Student: The target is the bacterial plasmid maintenance system killer protein.

Target sequence: MIRTIKHTGLKRLFERDETKGLPADKIKRIKAILFALETATSPEQLNLFPGARVHPLKGDLKGYWSASVSGNWRIIFRYDEGDVYDVDLVDYH

Starting nanobody sequence: QVQLQESGGGLVQAGGSLRLSCAASGYDGILDLAGWYRQAPGKEREFVAAINSDGKTKYADSVKGRFTISRDNAKNTVYLQMNSLKPEDTAVYYCAAVVTEGGTPLAYWGQGTQVTVSS

Predicted starting complex, target first:
């Protein structure tokens, strides 16, 4: 389950269904990724989700995973034993 | 366009049971992921239960053993059987679903149905 969310816009969307601070055309996909994170038993399970391209990150973000929203936009998160932490929305260049 | 309609909410005594339904329309396929969230007054929305297209389920710890999620793919309907209800289960219950449209997974939400559990 999702335990913590770093991105203020994602937190508002997840907790109160408020879209301020998020790309309006990506809201439904962002919600789909967040819902899938709630139910996932591993980060790799999201790869059955079309276009997610879930993979682990390296370097300064070691321990994080990435799931594609669209273009260069990613949802990144930490995963530990069925729980998801520090969910963030980033432009990944 | 995909629409989700909840039904089955109401007032029930503690220890009682309710069955919520969520009917999906405007979609000819099978829901990729479906589930329920709830929001009590003055509290943040919380996950309740989910079921995927393979029939695998997940539950919040607070409802595990009391609530059962199921689906009827022929009717595009998702159910939440709620047993042994407690006053703390009082909330608006929202149906959520993910469908793939043009290769893109998209989430949809219903308007919610009130469940009130009195002591």
């Amino acid at each position: 389950m999702i335990r913590t969310i770093k991105h203020t816009g994602l937190k508002r969307l997840f907790e109160r269904d408020e879209t301020k601070g998020l790309p309006a055309d990506k809201i439904k996909r962002i919600k789909a990724i967040l819902f899938a994170l709630e139910t996932a038993t591993s980060p790799e399970q999201l790869n059955l989700f079309p276009g997610a391209r879930v993979h682990p990150l390296k370097g300064d973000l070691k321990g994080y995973w990435s799931a594609s929203v669209s273009g260069n936009w990613r949802i990144i998160f930490r995963y530990d034993e069925g729980d998801v932490y520090d969910v963030d929305l980033v432009d990944y260049h | 366009q995909v629409q989700l309609q909840e039904s089955g909410g109401g007032l029930v005594q503690a220890g009682g049971s309710l069955r919520l339904s969520c009917a999906a329309s405007g979609y000819d396929g099978i829901l990729d992921l479906a589930g329920w969230y709830r929001q009590a007054p003055g509290k943040e929305r919380e996950f309740v239960a989910a079921i995927n297209s393979d029939g695998k389920t997940k539950y919040a710890d607070s409802v595990k053993g009391r609530f059962t999620i199921s689906r009827d793919n022929a009717k595009n309907t998702v159910y939440l059987q709620m047993n042994s209800l407690k006053p703390e289960d009082t909330a608006v219950y929202y149906c959520a679903a993910v469908v793939t449209e043009g290769g893109t997974p998209l989430a949809y939400w219903g308007q919610g149905t009130q469940v009130t559990v009195s002591s």

Tutor: Every structure and outcome here reflects how a prediction model sees the interface, and none is a laboratory measurement.

Student: Numbering each chain sequentially, the first round is L33F in the binder's CDR1. What happens?

Tutor: The predicted effect is negative, so the starting design remains the parent, the one we build on. Leu33 rests against target Phe35 and Ala36. The variant cannot be placed reliably, perhaps because a ring is too bulky there.

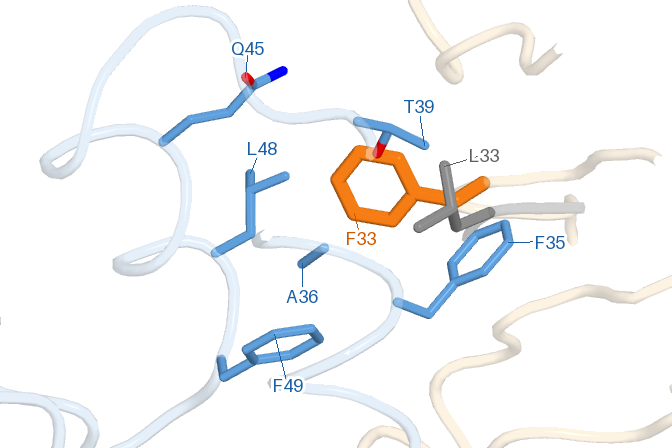
L33F, with the old side chain gray, the new one orange and target residues, including Phe35 and Ala36, blue. In every panel, a dashed line is a polar contact in that particular model; the text goes by what most predictions agree on, which may be fewer bonds.

Student: What about N52T in CDR2?

Tutor: It is expected to be a stronger binder and becomes the parent. Asn52 has no consistent partner, whereas Thr52 grazes target Gln45, and binder Leu106 gains contact with target Arg29. These small changes do not clearly explain the gain.

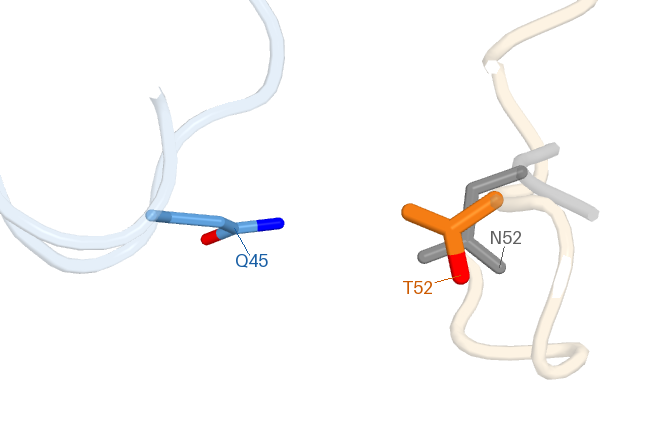
N52T beside target Gln45.

Student: And K56R, in the same loop?

Tutor: The predicted effect is neutral, so it is not kept. Lys56 makes no lasting contact, while arginine lies against target Gln45 and hydrogen-bonds to it. An added hydrogen bond need not improve a design.

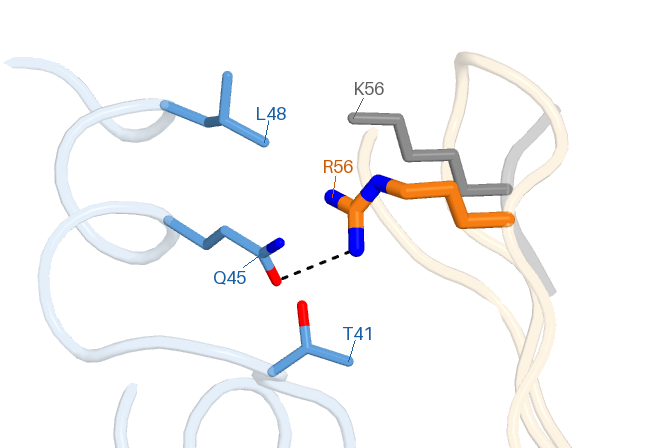
K56R with target Thr41, Gln45 and Leu48.

Student: How does T104L in CDR3 fare?

Tutor: Expected binding is unchanged, and the parent stays. Thr104 sits against target Arg29, which leucine only brushes, so the extra hydrophobic surface appears to go unused.

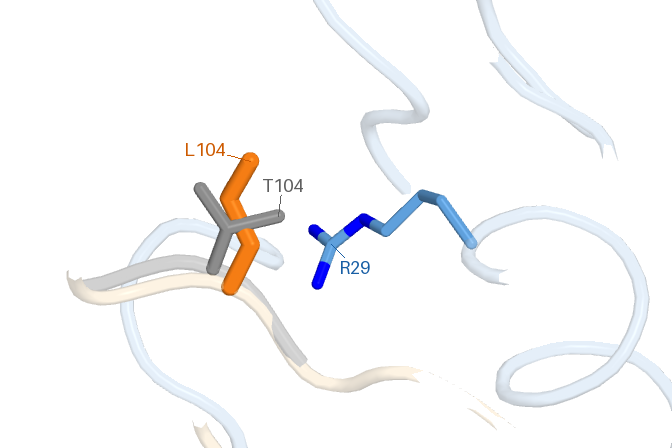
T104L beside target Arg29.

Student: What if A96V, P105W and L106Q come together in CDR3?

Tutor: By the model, binding is about as likely, and none is kept. Val96 meets target Phe35 as alanine does. Pro105 touches target Phe49, and tryptophan extends that to Arg29, Ala32, Ile33, Pro50 and Ala52. Gln106 retains target Lys28 but loses Arg29. Gains and losses may cancel.

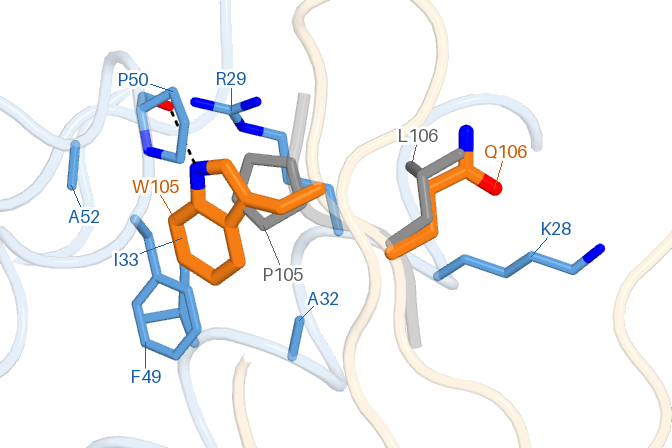
P105W and L106Q with target residues including Lys28, Arg29 and Phe49.

Student: What comes of A34E in CDR1 with T100M and Y108K in CDR3?

Tutor: The predicted effect is neutral, leaving the parent in place. Ala34's faint contact with target Phe35 disappears, as do Thr100's with Pro50 and Tyr108's with Lys28. Other contacts shift: binder Leu33, for example, trades target Phe35 for Ala40 and Leu48, which may compensate.

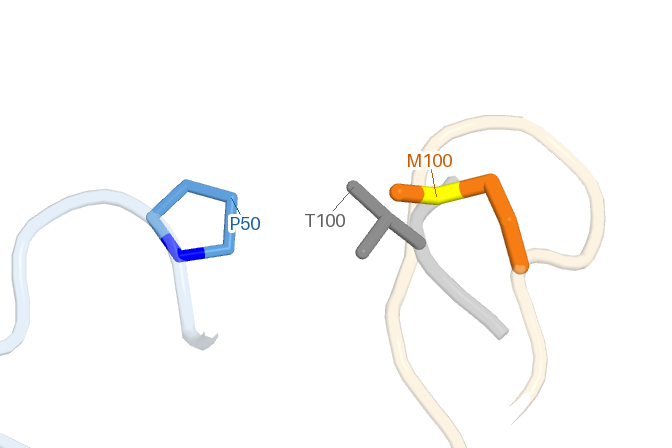
T100M beside target Pro50.

Student: And L106T alone?

Tutor: This is expected to be a weaker binder, so Leu106 stays. Leucine lies along target Lys28 and Arg29, whose long side chains offer nonpolar surface despite their charged tips. The variant has no dependable placement; threonine may be too short to cover that surface.

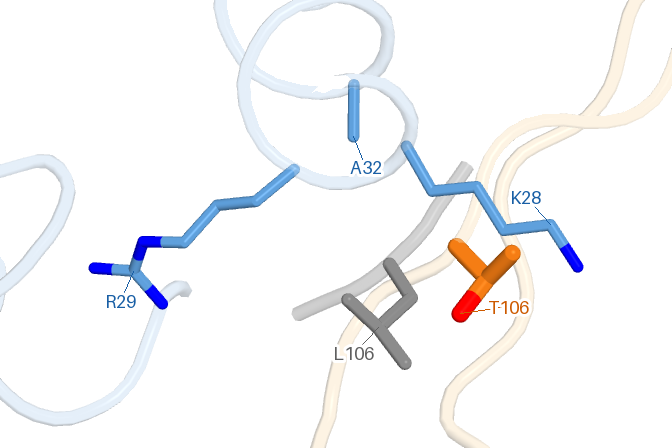
L106T with target Lys28, Arg29 and Ala32.

Student: The next round combines K58Q in CDR2 with A96F and P105Y. How does it go?

Tutor: It is far less likely to bind, by the model, and is dropped. In the parent, Lys58 hydrogen-bonds to the backbone of target Glu38 and Ala40, Ala96 meets target Phe35, and Pro105 meets target Phe49. Phenylalanine might crowd position 96, but the variant's arrangement is uncertain and no substitution can be singled out.

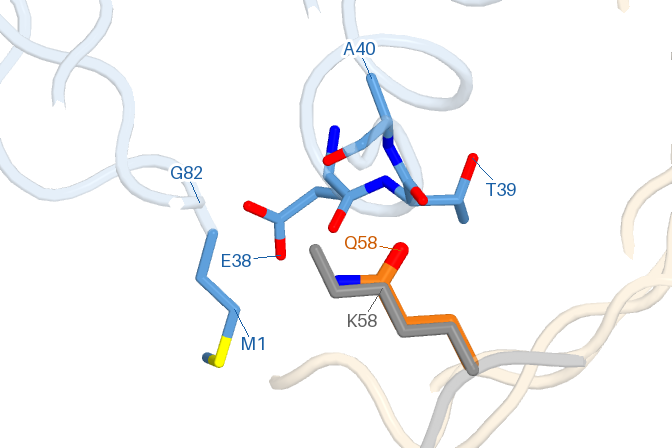
K58Q laid onto the parent's pose, near target Glu38, Thr39 and Ala40.

Student: What does K58A do by itself?

Tutor: Predicted binding holds level, and the parent keeps lysine. Alanine gives up the backbone hydrogen bonds but still touches target Thr39. A new salt bridge between binder Asp61 and target Arg3 may offset the loss.

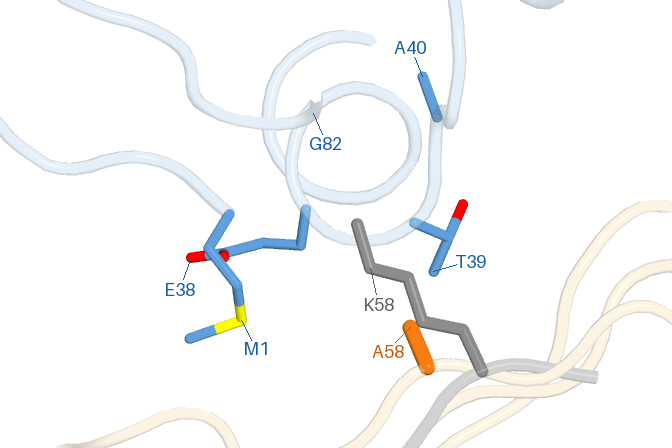
K58A near target Glu38, Thr39 and Ala40.

Student: How about V98I, P105D and Y108F, all in CDR3?

Tutor: The predicted effect is strongly negative, so all are discarded. Val98 nestles against target Ala32 and Phe49, Pro105 against Phe49, and Tyr108 against Lys28. The model cannot settle on a complex for the variant. Added bulk or charge beside that nonpolar patch is a possible cause.

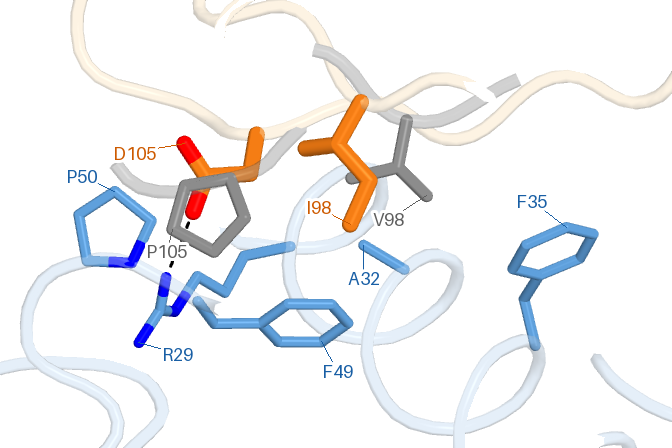
P105D and V98I near target Arg29, Ala32 and Phe49.

Student: And A97L in that loop?

Tutor: It is expected to bind about equally and is not adopted. Both side chains only skim target Phe35, suggesting this position contributes little directly.

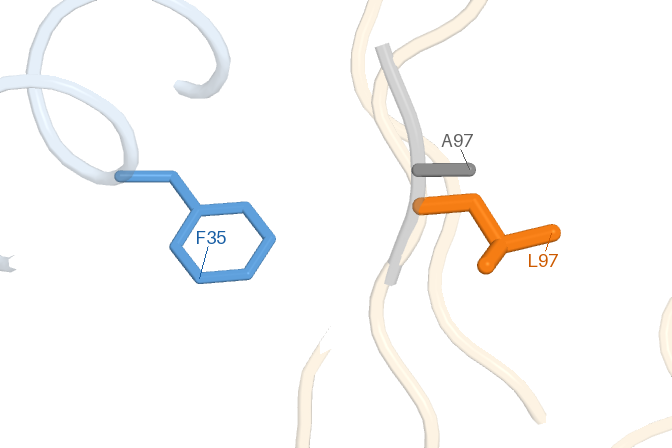
A97L beside target Phe35.

Student: What happens with P105G?

Tutor: The model finds this more likely to bind, and it joins N52T in the parent. Proline's contact with target Phe49 gives way to a hydrogen bond from the glycine backbone to target Arg29. Glycine's flexibility may let the loop settle more comfortably.

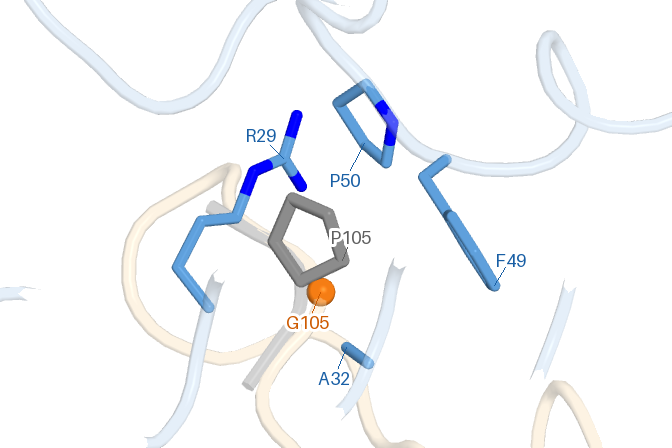
P105G with target Arg29, Ala32, Phe49 and Pro50.

Student: Then D32I in CDR1, with G103F and G105D in CDR3?

Tutor: A weaker binder is expected, and the parent stands. Ile32 keeps aspartate's contact with target Phe49 and adds Leu48. Asp105 replaces the backbone hydrogen bond with a salt bridge to target Arg29 and touches Phe49. However, binder positions 100 and 103 both lose touch with target Pro50. Replacing the glycines may cost more in loop shape than the new contacts repay.

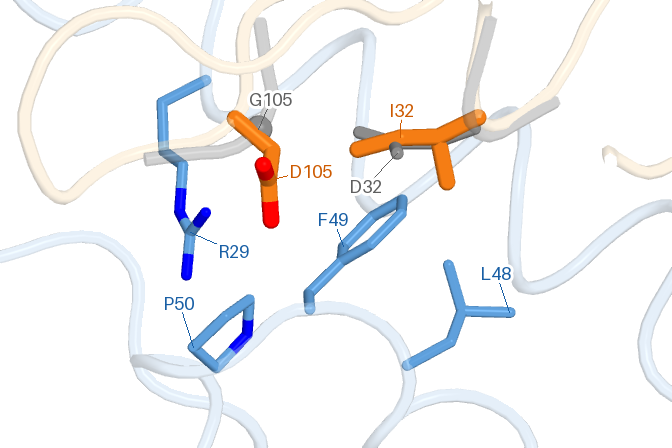
G105D and D32I with target Arg29, Leu48, Phe49 and Pro50.

Student: What of L33Y, T52V and T104V, one in each CDR?

Tutor: Binding becomes much less likely, by the model, and none carries forward. Leu33 fits against target Phe35, Ala36 and Thr39, while Thr52 has no stable partner in this parent and Thr104 only grazes target Arg29 and Pro50. The variant's contacts are uncertain. Given L33F, the ring at 33 is a plausible suspect, though not isolated here.

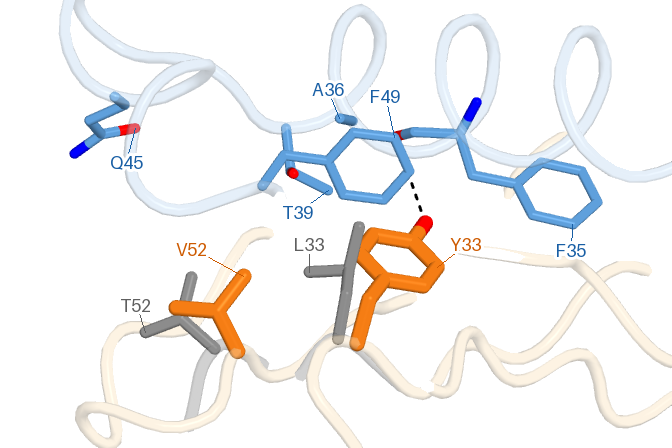
L33Y and T52V near target Phe35, Ala36, Thr39 and Gln45.

Student: And K58I, T104D and A107Q?

Tutor: The predicted effect is large and negative, so the parent is unchanged. Lys58 here touches target Thr39 and bonds to Gly82's backbone, while Thr104 contributes only light contact. Ala107 forms a backbone-to-backbone hydrogen bond with target Lys28 and tucks against Lys31 and Ala32. Glutamine may not fit so close, but without a trustworthy placement that remains a guess.

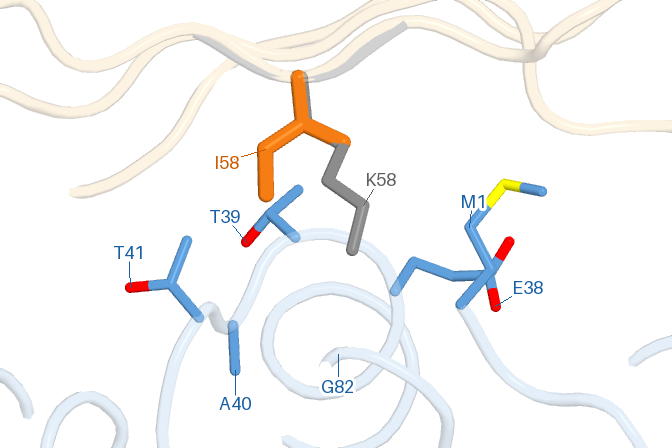
K58I laid onto the parent's pose, near target Thr39, Ala40 and Gly82.

Student: What do D32N, S53A and K56R do together?

Tutor: The predicted effect is positive, making this the parent. Asn32 retains target Phe49 and hydrogen-bonds to Leu48's backbone; its amide can donate a hydrogen bond, which aspartate normally cannot. CDR2 position 53 has no regular partner before or after, and Arg56 gains target Gln45. Binder Leu33 picks up target Leu48, while binder Phe47 loses Thr39. K56R alone is neutral in the earlier round, so the benefit may come from the others or from the combination.

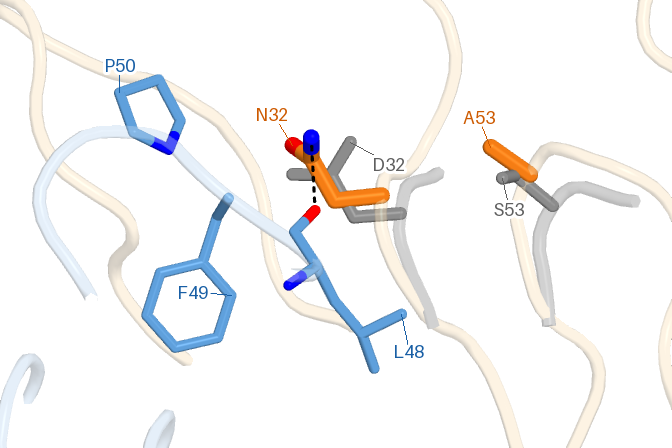
D32N and S53A with target Leu48, Phe49 and Pro50.

Student: Which design is best overall?

Tutor: That one, carrying D32N, N52T, S53A, K56R and P105G. It is expected to be a far stronger binder than the start, with moderate confidence in its modelled interface.

Final sequence: QVQLQESGGGLVQAGGSLRLSCAASGYDGILNLAGWYRQAPGKEREFVAAITADGRTKYADSVKGRFTISRDNAKNTVYLQMNSLKPEDTAVYYCAAVVTEGGTGLAYWGQGTQVTVSS

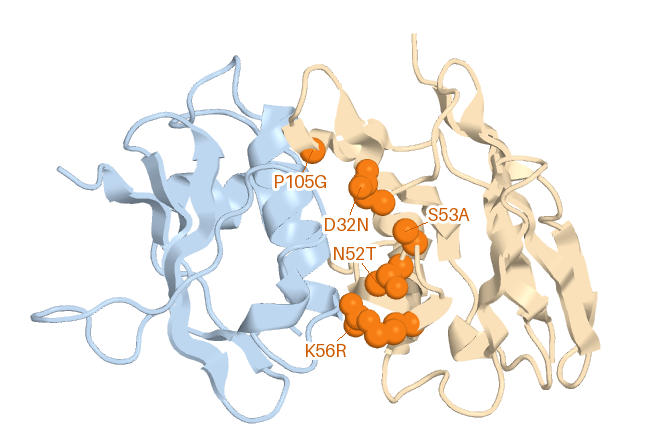
The whole final complex, with the target pale blue, the binder pale orange and side chains that differ from the start as orange spheres.

Student: So what does this target want from a binder?

Tutor: The predictions favor compact nonpolar side chains over the target's Ala32, Phe35, Ala36, Leu48 and Phe49. Binder Leu33, Ala50, Ala96 and Val98 supply them, with framework Tyr37 also against Phe35. Along the target helix from Lys28 to Ala32, they favor leucine over threonine at binder position 106, beside a small Ala107 whose backbone bonds to the target.

Around this core, they favor threonine at 52 and glycine at 105, although in the final design it is Thr104 that hydrogen-bonds to target Arg29. Asn32 is favored in company with Ala53 and Arg56. Position 58 tolerates alanine, and 97 and 104 tolerate leucine.

They argue against an aromatic ring at 33. Phenylalanine at 96, aspartate at 105 and glutamine at 107 also deserve caution, though each appears only in combinations. Extra contacts alone do not reliably improve predicted binding.